# Shaping a nanobody against an Fe-S metabolism protein

The target is an Fe-S metabolism associated domain-containing protein, possibly just one domain of it. The binder is a nanobody, whose three variable loops are called CDR1, CDR2 and CDR3.

Target sequence: MTYSKELSELIDEFQDIEDKMERLEMVFDLAEEVNLLPIEQWNDNTRVQGCQSEAHVRVEIVDSNVNFYSGADSKLVQGLMGILTMAIHGVDADMVLELTPEFATEMGILNSLSPSRSNGFRNMFDKVMKEIKLQV

Starting nanobody: QVQLVESGGGLVQPGGSLRLSCAASGFTLGDYGNYWVRQAPGKGPEWLSHMYARSDKTKYTDSVKGRFTISRDNAKNTLYLQMNSLKPDDTAVYYCVALPLSEDSYLYWGQGTQVTVSS

The site centers on a helical stretch of the target from Met21 to Glu32, which mixes acidic and hydrophobic side chains. It also takes in Lys75, Leu76 and a patch running from Ser112 to Arg117. Residues are numbered sequentially along each chain, without an antibody numbering scheme.

All structures and outcomes here were computed from predicted interfaces, and none was measured. Each trial changed the best design so far, called the parent. The first parent was the starting nanobody, which could not be placed reliably on the target.

## CDR3 and its neighbors along the helix

The first trial changed the binder's leucine 101 to isoleucine, and the variant looked like a better binder in the prediction. Ile101, in CDR3, settled against the target's Met21 and Glu25. Isoleucine branches closer to the backbone than leucine and may have fitted this surface more snugly, though there was no dependable starting pose to compare. The variant became the parent.

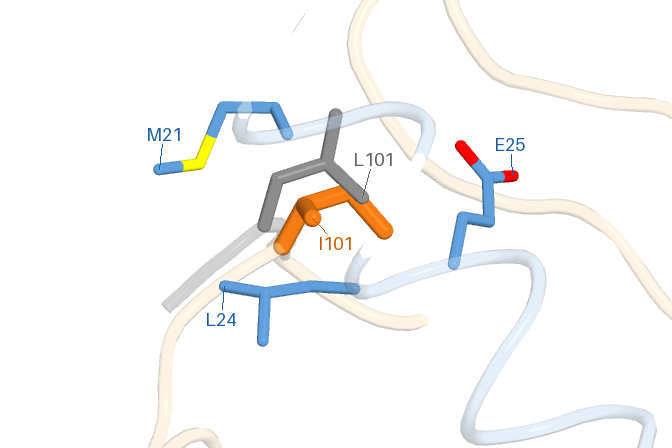
Leucine 101 to isoleucine near the target's Met21, Leu24 and Glu25, with the old side chain gray, the new one orange and target residues blue. Only one of the repeated predictions is pictured each time, with dashes for its possible hydrogen bonds; the text follows the consensus of the predictions, so the two can differ.

Changing tyrosine 52 to phenylalanine in CDR2 and serine 102 to threonine in CDR3 raised the predicted affinity. The ring at 52 still lay against the target's Glu22, Glu25 and Met26, but lost its hydrogen bond to Asp29. That aspartate gained a hydrogen bond from the binder's Tyr35 and a salt bridge from its Lys59. Thr102 grazed the target's Leu24 as well as Phe28. Both changes were kept, with their separate effects unknown.

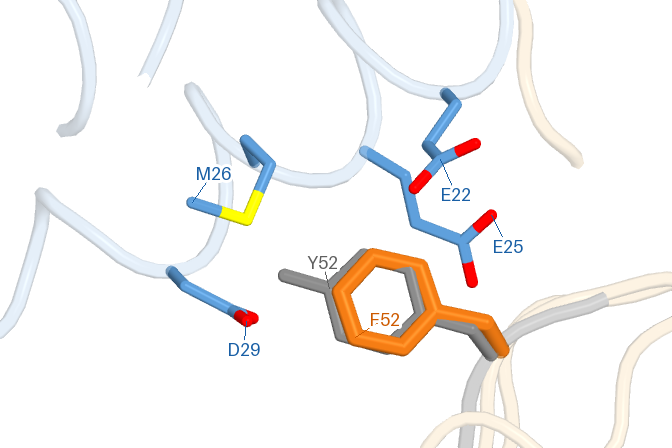
Tyrosine 52 to phenylalanine, with the target's Glu22, Glu25, Met26 and Asp29.

Next came glycine 33 to leucine in CDR1 and leucine 99 to isoleucine in CDR3. Predicted affinity fell sharply, and the nanobody no longer had a reliable placement. In the parent, Gly33 just brushed the target's Glu25 and Leu99 rested on its Phe28. A leucine may not fit where glycine had no side chain, but the pairing left the cause open. The parent stayed.

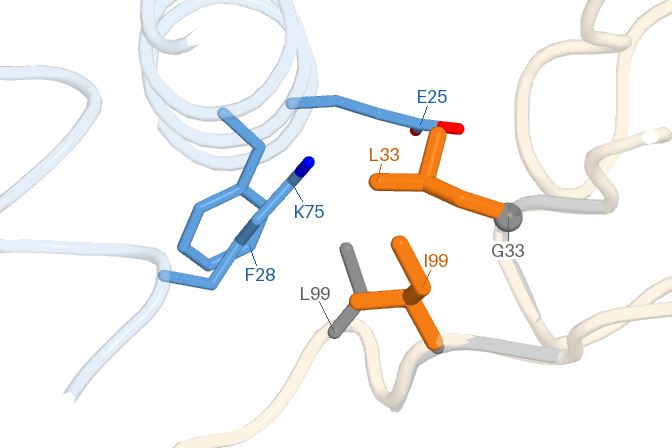
Glycine 33 to leucine and leucine 99 to isoleucine, laid onto the parent's pose beside the target's Glu25, Phe28 and Lys75.

The variant with proline 100 changed to glutamate was predicted to be a far better binder. Either residue only skimmed the target's Phe28, and the differences lay further along CDR3. The binder's Ser105 now leaned on Phe28 and hydrogen-bonded to the backbone of the target's Lys75, while Glu103 took over from Asp104 in a salt bridge with the target's Arg117. Removing proline's rigid ring plausibly let the loop settle differently. This became the parent.

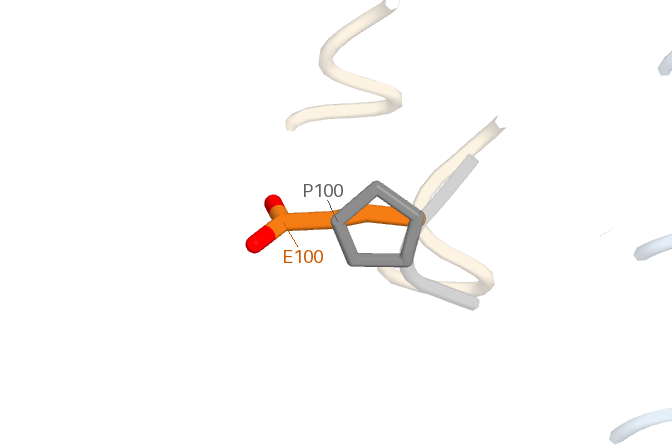
Proline 100 to glutamate, with no target residue close enough to be drawn.

## The surroundings of Asp29 and Lys75

Introducing tyrosine 35 to alanine and phenylalanine 52 to isoleucine greatly lowered the predicted affinity, leaving no trustworthy pose. Tyr35 had hydrogen-bonded to the target's Asp29, which alanine cannot do, and Phe52 had covered Glu22, Glu25 and Met26. Removing both aromatic rings probably left too little surface against the helix. Neither change was kept.

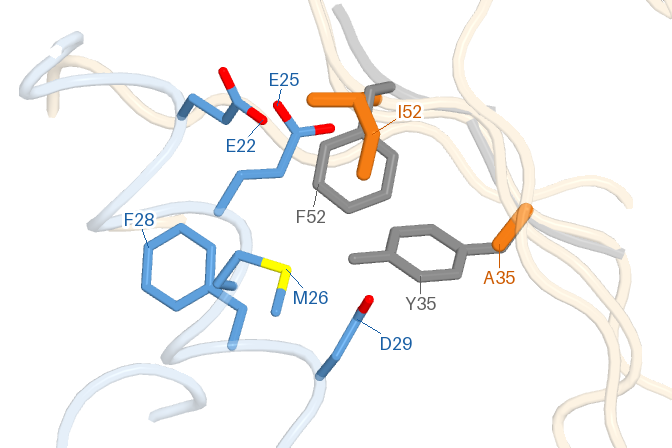
Tyrosine 35 to alanine and phenylalanine 52 to isoleucine, laid onto the parent's pose near the target's Glu22, Glu25, Met26, Phe28 and Asp29.

After the change of leucine 107 to glutamate, computed affinity was about the same. The leucine, in CDR3, had made no lasting contact, whereas the glutamate formed a salt bridge with the target's Lys75. However, the binder's Trp47 and Ser105 stopped pressing against that lysine, and Glu103 drew away from the target's Leu113. The gain and the losses may have canceled out. The parent was retained.

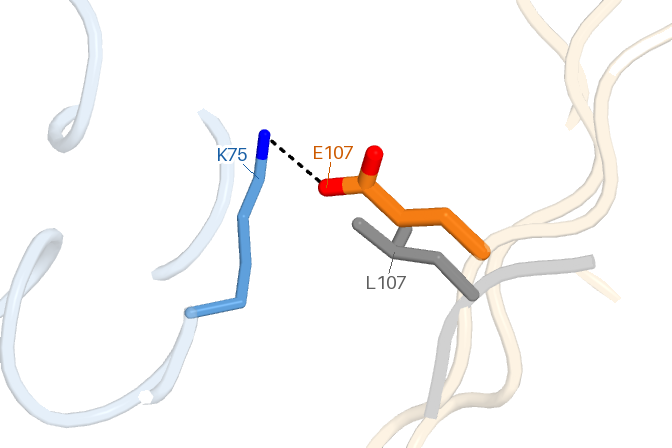
Leucine 107 to glutamate, with the target's Lys75.

With phenylalanine 52 changed to asparagine, the modelled variant looked like a far worse binder. The small polar side chain kept contact with the target's Glu25 but let go of Glu22 and Met26. The binder also lost the hydrogen bonds from Tyr35 to Asp29 and His50 to Glu25, along with Trp47's contact with Glu32. Its Arg54 gained a salt bridge to Glu22, evidently too little to replace a broad ring. The change was dropped.

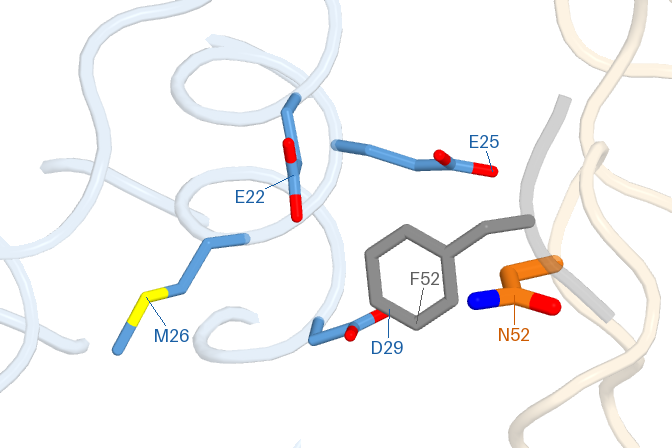
Phenylalanine 52 to asparagine, with the target's Glu22, Glu25, Met26 and Asp29.

## CDR2 and CDR3 around Glu25

Changing histidine 50 to tyrosine and threonine 102 to phenylalanine cut the predicted affinity steeply, and no dependable pose emerged. His50, in CDR2, had nestled against the target's Glu25 and Asp29 and hydrogen-bonded to both. Tyrosine is longer and cannot reproduce the geometry of histidine's ring nitrogens. Phenylalanine also added bulk where Thr102 had only grazed the target's Leu24 and Phe28. Either could have been responsible, and both were discarded.

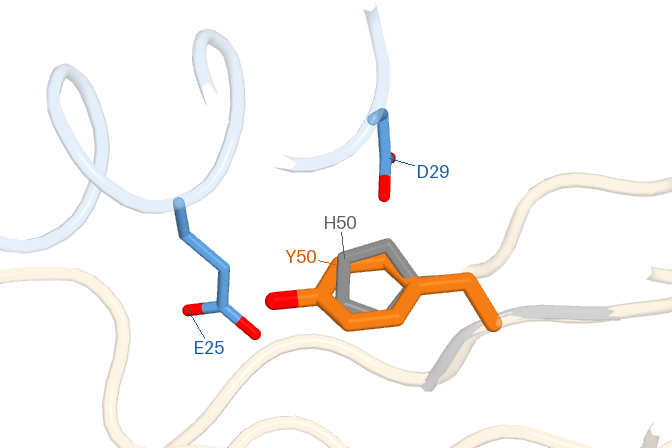
Histidine 50 to tyrosine, laid onto the parent's pose beside the target's Glu25 and Asp29.

Another trial paired arginine 54 to serine with isoleucine 101 to asparagine. Predicted affinity was greatly reduced. Ser54, in CDR2, traded a faint touch on the target's Met21 for contact with Glu22. Asn101 stayed against Met21 and Glu25 and hydrogen-bonded to the latter, but gave up Leu24 and Phe28. The binder's Glu103 lost its salt bridge to Arg117, and Ser105 its hold on Lys75. A polar group probably suited this hydrophobic patch poorly, though the serine may have contributed. The parent stood.

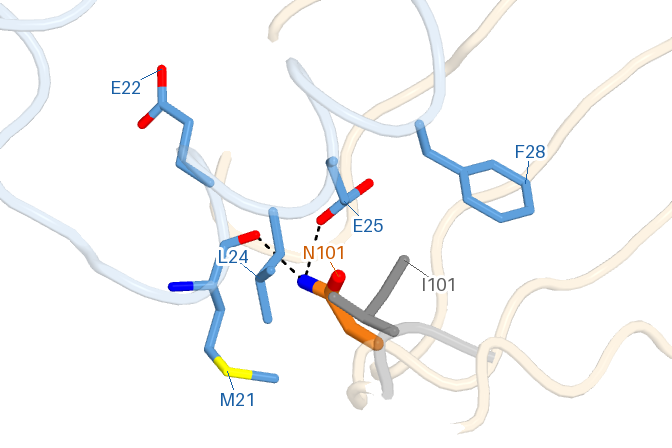
Isoleucine 101 to asparagine, with the target's Met21, Glu22, Leu24, Glu25 and Phe28.

The variant combining histidine 50 to lysine with threonine 102 to isoleucine was predicted to bind far worse, and it could not be positioned with confidence. Lysine's charge might seem ideal for the target's Glu25 and Asp29, but a flexible chain may not bridge them as the compact histidine did. Position 102 had again grown larger beside Leu24 and Phe28, so the two explanations remained entangled. Neither change went forward.

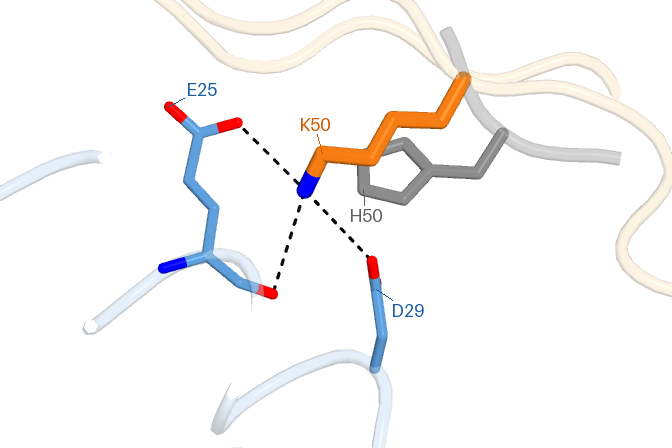
Histidine 50 to lysine, with the target's Glu25 and Asp29.

Introducing phenylalanine 52 to tyrosine and isoleucine 101 to leucine, both returns to starting residues, lowered the predicted affinity. Tyr52 regained its hydrogen bond to the target's Asp29 but lost contact with Met26. Leu101 reached Met21 and Glu25 but not Leu24 or Phe28, and the binder's Ser105 slipped off Lys75. The reduced coverage at 101 agreed with the first trial's preference for isoleucine, although this pair did not isolate it. The parent remained.

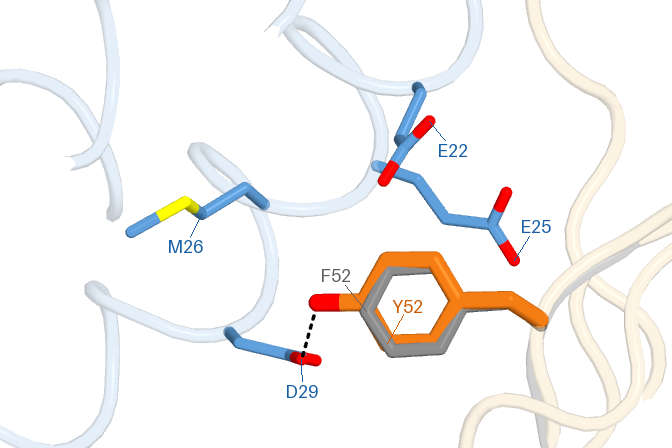
Phenylalanine 52 to tyrosine, with the target's Glu22, Glu25, Met26 and Asp29.

## CDR3 beside Lys75 and Arg117

With tyrosine 106 changed to arginine and leucine 107 to glutamate, computed affinity improved. Neither residue at 106 held a steady contact, Glu107 merely brushed the target's Lys75, and the binder's Glu103 lost its salt bridge to Arg117. These contacts do not explain the gain. Since Glu107 by itself had been neutral on the same parent, Arg106 seemed to matter, alone or in combination. Both entered the new parent.

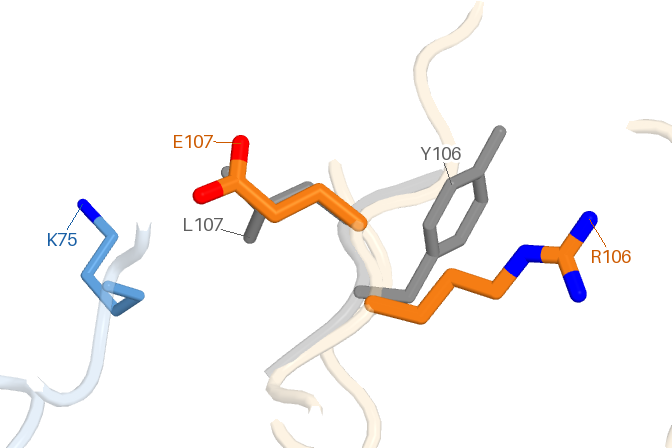
Tyrosine 106 to arginine and leucine 107 to glutamate, with the target's Lys75.

The variant carrying glycine 33 to arginine and glutamate 103 to leucine looked like a far worse binder in the prediction, with no settled pose. Glu103 had lain against the target's Leu76, Leu113, Ser114 and Arg117. It hydrogen-bonded to Ser114's side chain and backbone, and through its own backbone to Arg117. Leucine cannot make those side-chain bonds, and arginine may have been crowded at 33, next to the target's Glu25. Both were set aside.

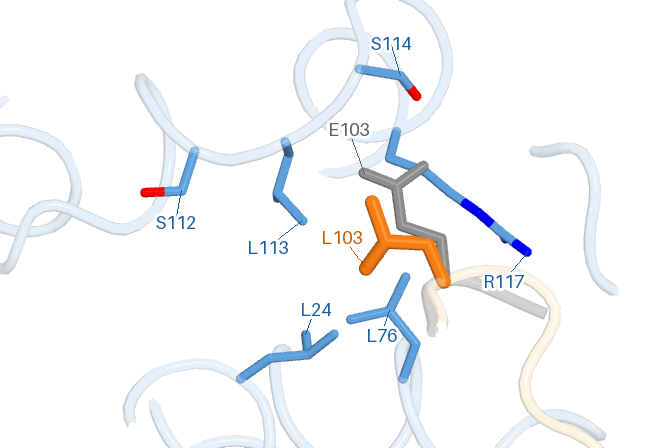
Glutamate 103 to leucine, laid onto the parent's pose among the target's Leu24, Leu76, Ser112, Leu113, Ser114 and Arg117.

Changing glycine 33 to leucine and serine 105 to histidine sharply lowered the predicted affinity and again left the placement uncertain. Ser105 had tucked against the target's Phe28 and Lys75 and hydrogen-bonded to the backbone of Leu76, a niche probably too tight for a ring. Every replacement of Gly33 had now accompanied a lost pose, though always alongside another change. The parent was kept.

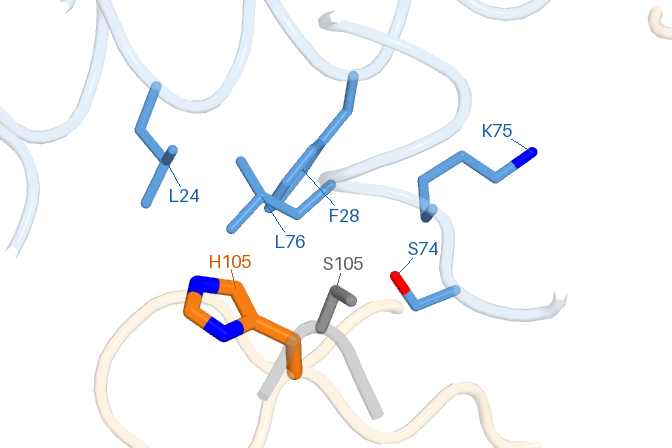
Serine 105 to histidine, laid onto the parent's pose near the target's Leu24, Phe28, Ser74, Lys75 and Leu76.

## Across Met26, Phe28 and Asp29

After phenylalanine 52 to tyrosine and leucine 99 to isoleucine, predicted affinity improved. Tyr52 preserved the ring's contacts with the target's Glu22, Glu25 and Met26 and hydrogen-bonded to Asp29, while the binder's Tyr35 lost its own bond there. Ile99 rested on Phe28 and Lys75 as leucine had, and the binder's Lys59 gained a salt bridge to Glu13. Both changes were carried forward. Each had appeared in a losing pair, which cast more suspicion on their earlier partners, Leu101 and Leu33.

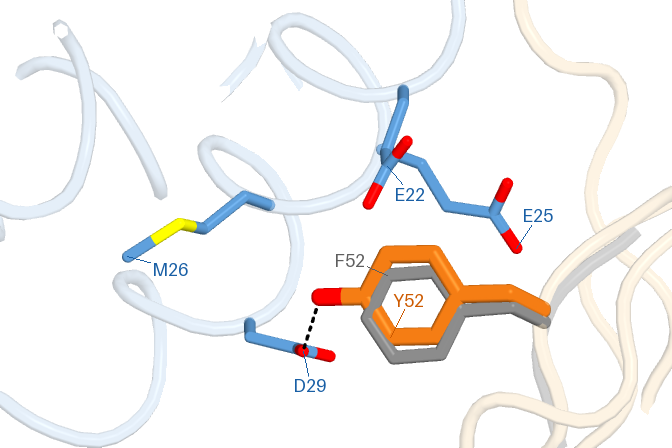
Phenylalanine 52 to tyrosine, with the target's Glu22, Glu25, Met26 and Asp29.

The variant with tyrosine 52 changed to arginine was predicted to be a far worse binder. Arg52 formed a salt bridge with the target's Asp29 and still touched Glu25, but abandoned Glu22 and Met26. The binder's His50 lost its hold on Glu25 and Trp47 left Glu32, although Lys59 gained a salt bridge there. As with asparagine, new charge pairs apparently could not replace the flat ring. The parent stayed.

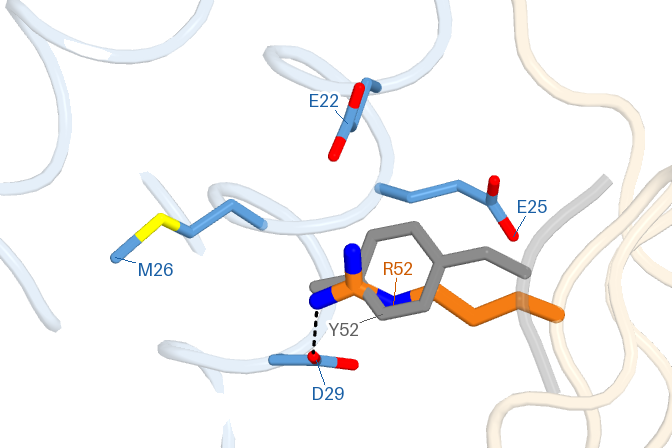
Tyrosine 52 to arginine, with the target's Glu22, Glu25, Met26 and Asp29.

## The whole interface

The best design came from the trial that introduced Tyr52 and Ile99 together. It had a confidently modelled interface and was predicted to bind far better than the start, from which it differed by Ile99, Glu100, Ile101, Thr102, Arg106 and Glu107, all in CDR3.

Final nanobody: QVQLVESGGGLVQPGGSLRLSCAASGFTLGDYGNYWVRQAPGKGPEWLSHMYARSDKTKYTDSVKGRFTISRDNAKNTLYLQMNSLKPDDTAVYYCVAIEITEDSREYWGQGTQVTVSS

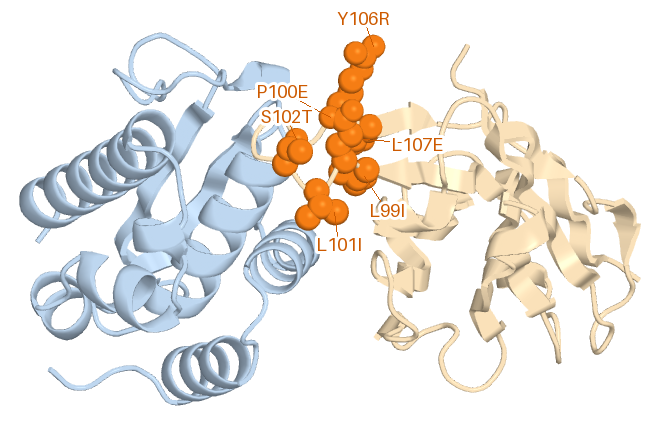
The final complex, with the target pale blue, the binder pale orange and side chains that differ from the start as orange spheres.

Along the target's acidic helix, the predictions favor an aromatic ring at binder position 52, tyrosine or phenylalanine, covering Glu22, Glu25 and Met26. Around it, His50 hydrogen-bonds to Glu25 and Asp29, and Ala53's backbone to Glu25. Lys57 pairs with Glu22 and Lys59 with Glu13 and Asp29, while the framework's Trp47 lies against Glu32 and Lys75.

In CDR3, they favor isoleucine at 101 against the target's Met21, Leu24, Glu25 and Phe28, and a branched hydrophobic residue at 99 against Phe28 and Lys75. Glutamate is preferred to proline at 100, probably for the loop's shape. Glu103 supplies hydrogen bonds to Ser114 and Arg117, and the small, polar Ser105 to the backbone of Lys75 and Leu76.

The clearest thing to avoid is trading the ring at 52 for a polar or charged chain, even one that makes a salt bridge. The predictions also lean against bulk at 33, 102 and 105, a polar residue at 101, and replacing Tyr35, His50 or Glu103, though those cautions all rest on paired changes.